Changing side chains on a minibinder for the Tir intimin-binding domain

The target is the Tir intimin-binding domain-containing protein from Escherichia coli.

Target sequence: TTTDPDQAANAAESATKDQLTQEAFKNPENQKVNIDANGNAIPSGELKDDIVEQIAQQAKGAGEVARQQAVESNAQA

Starting minibinder sequence: SSSAEQLAIRLLQQLNQALIAARQAKDKKAKEAALREAQKLIDELERRGVPERFRDHFDFLKEQVAKLS

Co-folded model of the target and the binder:
Amino acid sequence: TTTDPDQAANAAESATKDQLTQEAFKNPENQKVNIDANGNAIPSGELKDDIVEQIAQQAKGAGEVARQQAVESNAQA
Amino acid sequence: SSSAEQLAIRLLQQLNQALIAARQAKDKKAKEAALREAQKLIDELERRGVPERFRDHFDFLKEQVAKLS
């Protein structure tokens, strides 16, 4: 385990972001819409801005919780 | 850091994991169980108190649980 709080925070943020991003793509309603050559709306392969922001906000908070946990773990060493 | 603050941090980690589990759940019963756990953790955090530095994160998680419920 790392005892570096910055590294712990970055790792937790990145992992949370990846998990939530993978989950978000399972629902096409979370994606922006493209118009194909026939005029049909299809999923773009890109998440809507509000979904991206919600993911980023949860991931950042998870990182900060991990940072504090690393600080407490270091204090016990 | 106090014992109360250390407990709140642990509960926030558990709440984060419960919300992820609810989003990843493959069926309605599993999702509802994860959301019940999340609500239990929310209730406990409100009763015990949340450190001010994590107030915004906790409020965000509560809103996410409400949206999924």
């Amino acid at each position: 385990t790392t005892t570096d709080p910055d590294q712990a925070a970055n790792a937790a943020e990145s992992a949370t972001k990846d998990q939530l991003t993978q989950e978000a793509f399972k629902n096409p309603e979370n994606q922006k819409v493209n118009i194909d050559a026939n005029g049909n709306a299809i999923p773009s392969g890109e998440l809507k801005d509000d979904i991206v922001e919600q993911i980023a906000q949860q991931a950042k908070g998870a990182g900060e919780v991990a940072r504090q946990q690393a600080v407490e773990s270091n204090a016990q060493a | 850091s106090s014992s109360a603050e250390q407990l709140a941090i642990r509960l926030l980690q558990q709440l984060n994991q419960a919300l992820i589990a609810a989003r990843q759940a493959k069926d309605k019963k599993a999702k509802e169980a994860a959301l019940r756990e999340a609500q239990k953790l929310i209730d406990e955090l409100e009763r015990r108190g949340v450190p001010e530095r994590f107030r915004d994160h906790f409020d965000f998680l509560k809103e996410q649980v409400a949206k999924l419920s």

All structures and binding effects here were predicted from modelled interfaces, and none was measured.

The first variant, Leu19Ser, was predicted to come out far behind the starting design, which served as the initial reference. Leu19, in the binder's first helix, had only grazed the target's Gln58, yet with serine there the complex could not be modelled reliably. So faint a contact hardly explains the loss. Leucine may also support the binder's own fold, which a small polar residue would do poorly.

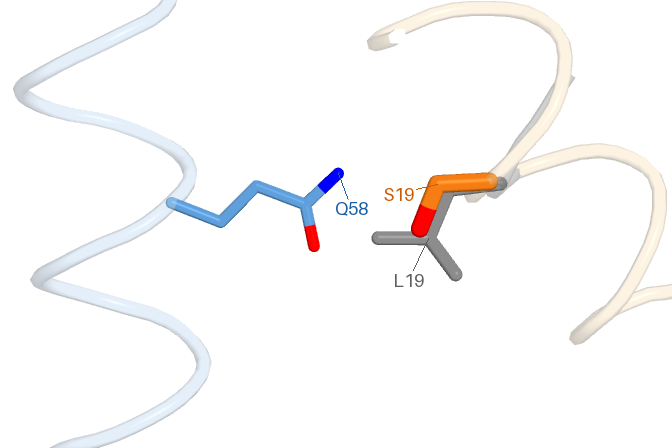
Leu19Ser laid onto the earlier design's pose near the target's Gln58, with the old side chain gray, the new one orange and target residues blue. Here and below, any dashes link polar atoms that lie close in one sampled model; the text counts only contacts that most of the models share.

Putting Phe60Met into the binder was expected to weaken binding. Phe60, in the third helix, had rested against the target's Gln54, Gln57 and Gln58, while the methionine variant had no dependable placement. Glutamines offer methylene groups and flat amides for a ring to lie on, and a flexible chain probably covered them less well.

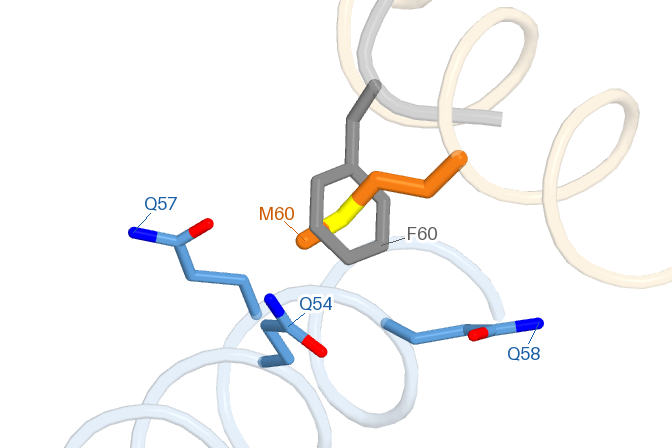
Phe60Met beside the target's Gln54, Gln57 and Gln58.

His57Met greatly loosened the binder's predicted grip. His57, also in the third helix, had sat against the target's Gln58 and Gly61, and replacing it left the binding arrangement uncertain. Glycine has no side chain and exposes a shallow patch of helix, which may suit a flat ring better than methionine.

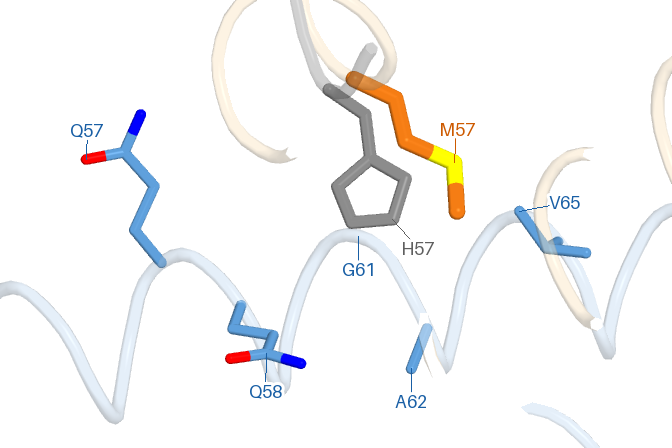
His57Met laid onto the earlier pose, with the target's Gln58, Gly61 and their neighbors.

According to the prediction, Asn16Trp/Arg53His bound far worse than the reference. Asn16 in the binder's first helix had touched the target's Ala62, and Arg53, in a binder loop, had hydrogen bonded to the target's Gln68. No trustworthy complex emerged. Tryptophan could have crowded the interface, and histidine lacks arginine's reach, but their effects could not be separated.

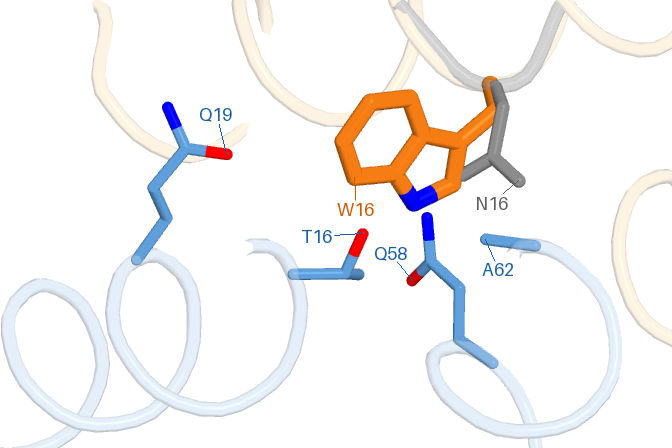
Asn16Trp laid onto the earlier pose, facing the target's Thr16, Gln19, Gln58 and Ala62.

For Arg23Gln, predicted binding held about steady. Arg23, in the binder's first helix, had only brushed the target's Leu20 and Glu23, whereas glutamine settled against Leu20. Arginine's charge was apparently doing little despite the nearby acid. The starting design remained the reference.

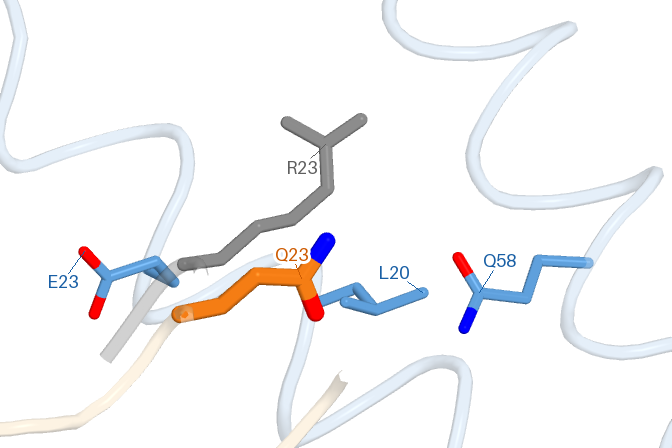
Arg23Gln near the target's Leu20, Glu23 and Gln58.

Arg53Thr left the modelled binder about as sticky as before, and was not kept. The short threonine gave up the loop's hydrogen bond to the target's Gln68 and made no lasting contact of its own. The binder's Glu5 also came close to the target's similarly charged Glu72. That so little changed suggests the arginine's bond was dispensable.

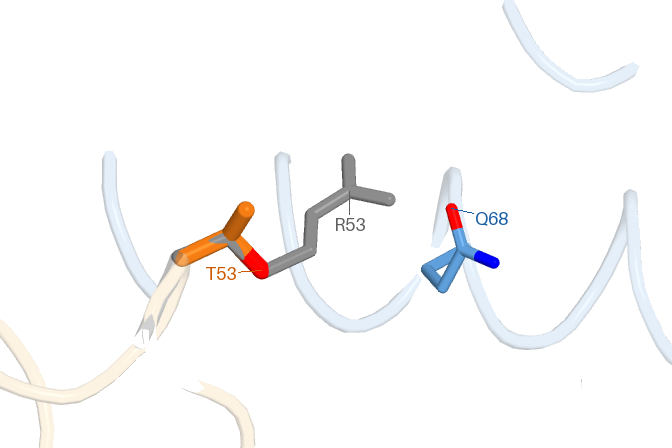
Arg53Thr beside the target's Gln68.

Gln24Thr was predicted to finish ahead of the reference. Gln24, in the binder's first helix, had hardly reached the target's Gln19 and Glu23. Threonine nestled against that glutamate, and the binder's Arg23 now leaned on the target's Leu20. A compact side chain may have let this end of the helix fit more closely, even though the binder's Glu5 again lay near the target's Glu72. This variant became the reference.

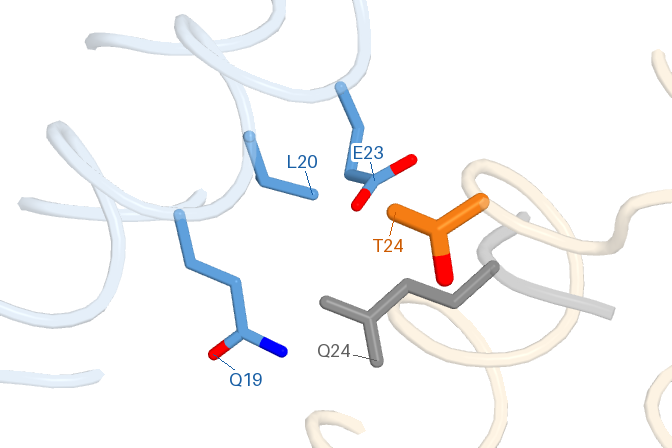
Gln24Thr with the target's Gln19, Leu20 and Glu23.

Adding His57Ala was expected to make binding much weaker. In the new reference, the binder's histidine lay against the target's Gly61, and with alanine no convincing complex was found. A lone methyl group presumably could not fill the space over the glycine. Like the methionine variant, this pointed to a need for a ring.

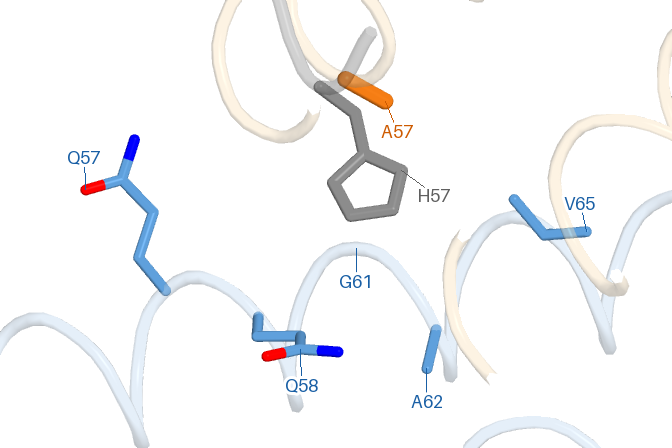
His57Ala laid onto the earlier pose, opposite the target's Gly61 and surrounding residues.

His57Tyr improved the binder's computed grip. Where histidine had touched only the target's Gly61, tyrosine spread across Gln58, Gly61 and Val65 and hydrogen bonded to the backbone of Ala62. The binder's Asn16 also traded its contact with Ala62 for hydrogen bonds to the target's Thr16 and Gln58. The larger ring seemed to cover the shallow patch while its hydroxyl anchored it. Tyr57 joined Thr24 in the reference.

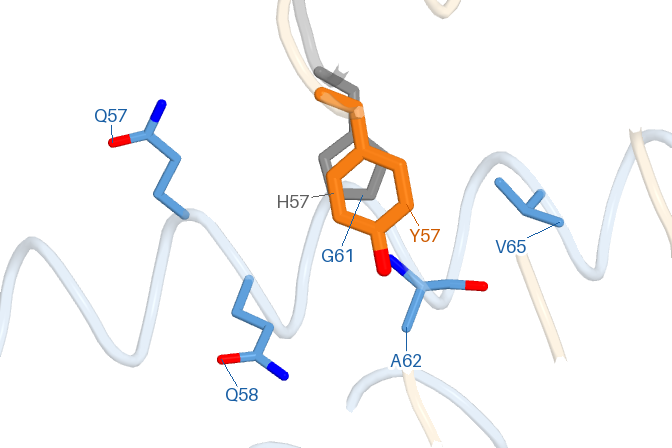
His57Tyr among the target's Gln58, Gly61, Ala62 and Val65.

The Asn16His variant was predicted to bind far worse than this reference. The binder's asparagine had been bridging the target's Thr16 and Gln58, and with histidine the placement became unreliable. Histidine can form hydrogen bonds too, but its bulkier ring probably could not reproduce the small amide's geometry. The earlier tryptophan result fitted a tight site, though it involved a second change.

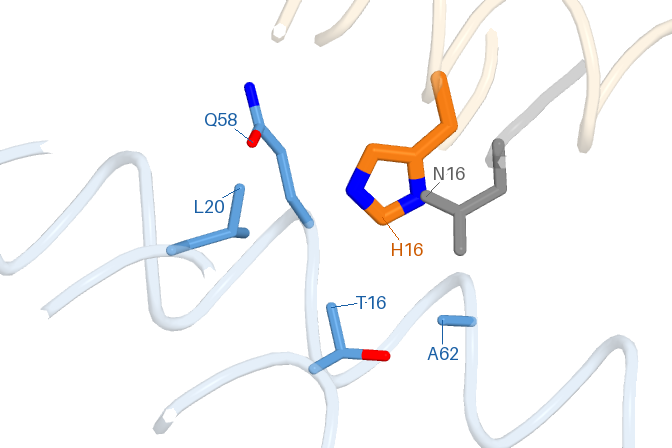
Asn16His near the target's Thr16, Leu20, Gln58 and Ala62.

With Tyr57Phe, binding was expected to fall. The binder's ring still covered the target's Gln58, Gly61 and Val65, but without a hydroxyl it lost the bond to the Ala62 backbone. The binder's Leu12 also parted from the target's Val65, and its Asn16 and Ile20 from the target's Thr16. Tyrosine's advantage therefore seemed to depend partly on the hydroxyl, which may help seat the first helix as well.

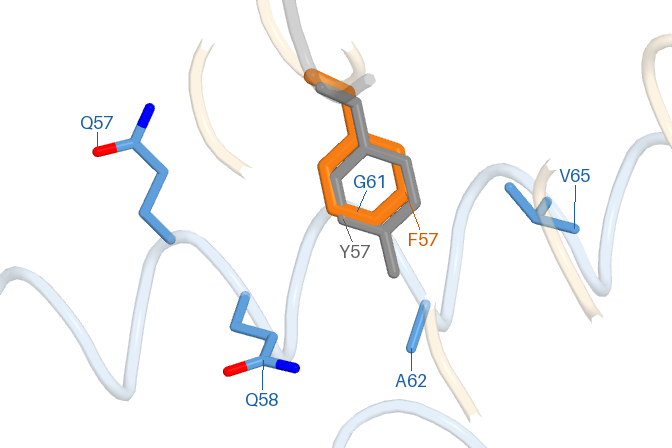
Tyr57Phe with the target's Gln58, Gly61, Ala62 and Val65.

Leu12Asp/Phe60His made the binder far less sticky in the prediction. Leu12 in its first helix had met the target's Val65, and Phe60 had covered the target's Gln54, Gln57 and Gln58. The variant yielded no credible arrangement. Burying a charge against valine is usually costly, and histidine is smaller and more polar than phenylalanine, so either change could have contributed.

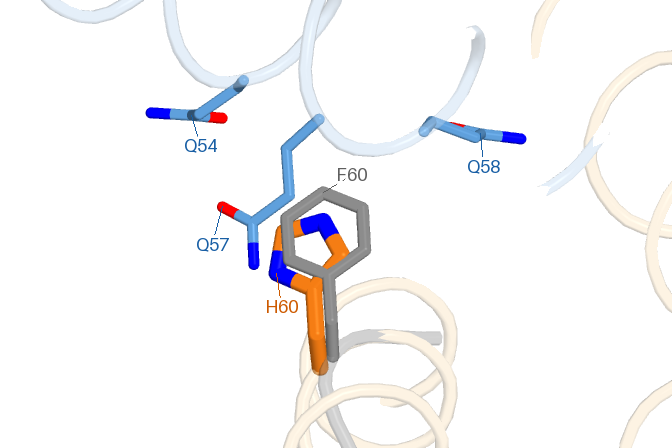
Phe60His laid onto the earlier pose, beside the target's Gln54, Gln57 and Gln58.

Ile20Ala/Phe54Ile was computed to land well behind the reference. Ile20 in the binder's first helix had contacted the target's Thr16 and Gln19, while Phe54 in the binder's loop had lain across the target's Glu64, Val65 and Gln68. The pair could not be placed with any certainty. Both changes removed nonpolar surface, a plausible cause, but neither was tried alone.

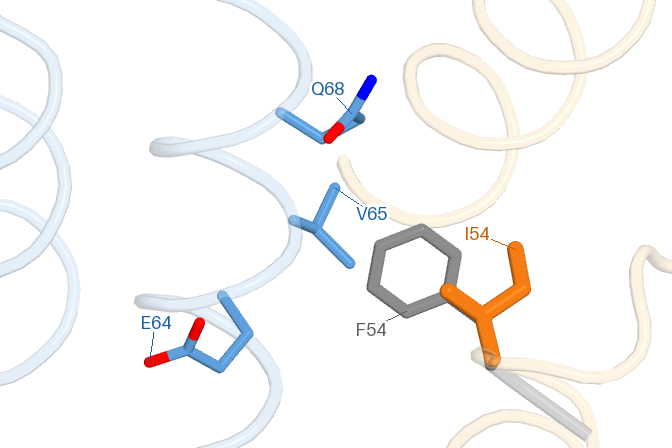
Phe54Ile laid onto the earlier pose, with the target's Glu64, Val65 and Gln68.

Introducing Phe54Trp was predicted to weaken binding. Tryptophan reached the same target residues as phenylalanine: Glu64, Val65 and Gln68. Elsewhere, the binder's Ile9 gained contact with the target's Val65, and its Tyr57 gained a bond to the target's Gln58 backbone. However, the binder's Gln13 left the target's Gln69, and its Asn16 lost the bond to the target's Thr16. The larger ring may have nudged the interface out of its better fit.

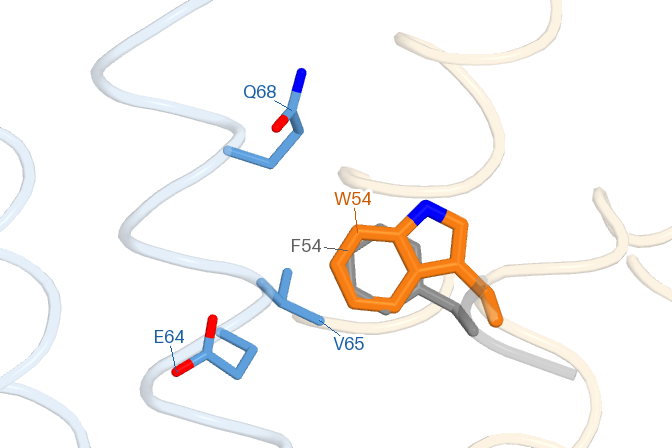
Phe54Trp against the target's Glu64, Val65 and Gln68.

Gln6Asn loosened the modelled grip. Gln6, early in the binder's first helix, had touched the target's Glu72 and hydrogen bonded to its Gln76. Asparagine, one methylene shorter, kept only the Glu72 contact, so reach probably mattered. Farther along, the binder's Gln13 and Ile20 lost touch with the target's Gln69 and Thr16, respectively.

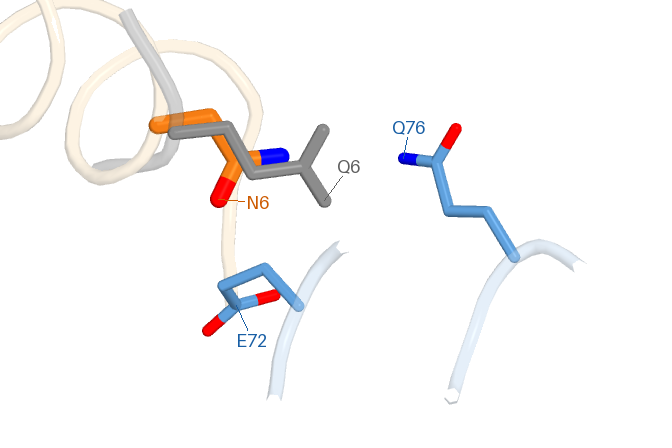
Gln6Asn near the target's Glu72 and Gln76.

By the prediction, Arg23Gln/Gln64Arg bound better than the reference. The binder's Gln23 kept arginine's contact with the target's Leu20 and added a hydrogen bond to its Gln58. In the binder's third helix, Gln64 had scarcely met the target's Gln54, but the longer arginine hydrogen bonded to it. Arg23Gln alone had made little difference, though in an earlier design and without the Gln58 bond, so the gain could not be assigned to either change. Both were carried forward.

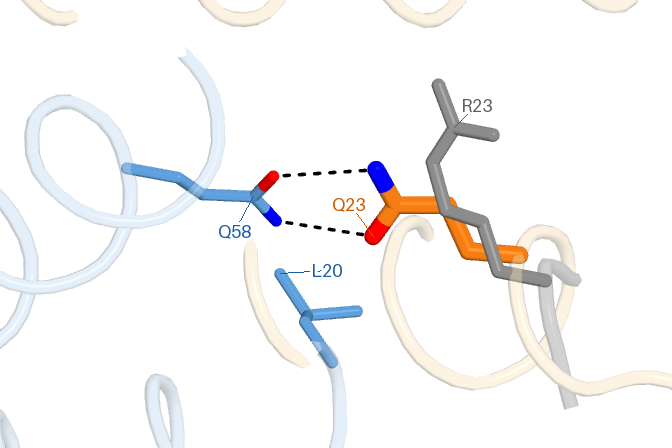
Arg23Gln, one change of the pair, with the target's Leu20 and Gln58.

For Leu19Ile, expected binding dropped. The binder's Leu19 now rested properly on the target's Gln58, and isoleucine only skimmed it. Isoleucine is just as large and nonpolar, but branches closer to the backbone. Together with the serine result, this suggested that both leucine's shape and its nonpolar character mattered.

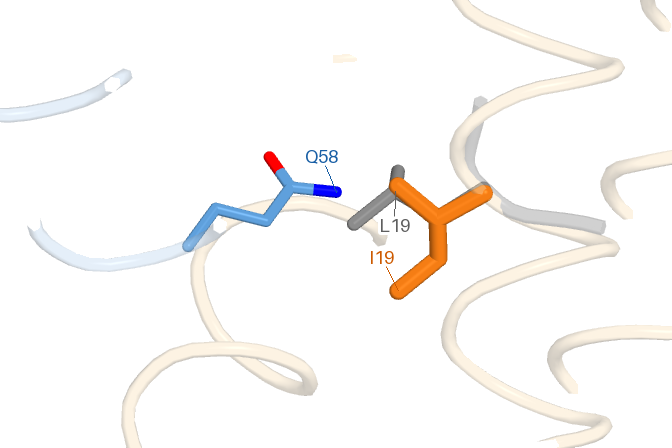
Leu19Ile beside the target's Gln58.

The best design overall therefore carried Arg23Gln/Gln24Thr/His57Tyr/Gln64Arg. It was predicted to bind far better than the starting design, with a confidently modelled interface.

Final sequence: SSSAEQLAIRLLQQLNQALIAAQTAKDKKAKEAALREAQKLIDELERRGVPERFRDYFDFLKERVAKLS

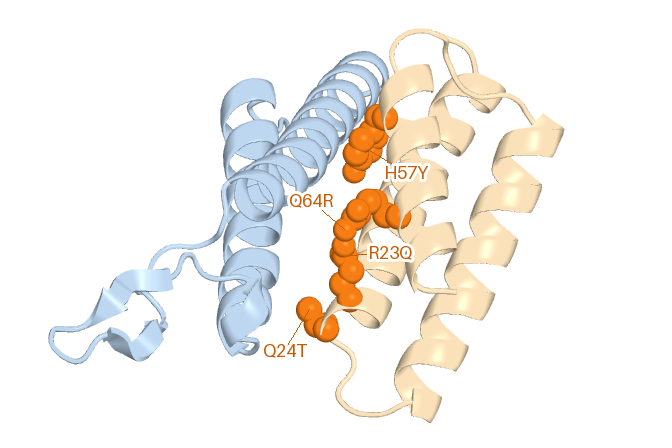
The final complex, with the target pale blue, the binder pale orange and the side chains that differ from the start as orange spheres.

For this target, the predictions favored rings laid along the helical surface from Gln54 to Gln68. On the binder, that meant tyrosine at 57, covering the target's Gly61 and bonding to its Ala62 backbone, with phenylalanines at 54 and 60. Leucine was preferred at binder position 19, against the target's Gln58. The binder's Leu12 and Ile20 added nonpolar contacts, though each was changed only as part of a pair.

Around this core, the predictions favored polar side chains of the right length: the binder's Asn16 and Gln23 bonding to the target's Gln58, Gln6 reaching Gln76, and Arg64 reaching Gln54, with Gln23 and Arg64 supported only together. A compact threonine suited binder position 24, while position 53 tolerated losing its hydrogen bond. The changes to avoid on the binder were removing the ring at 57 or 60, dropping the hydroxyl at 57, enlarging 16 or 54, shortening 6, and swapping Leu19 for serine or isoleucine.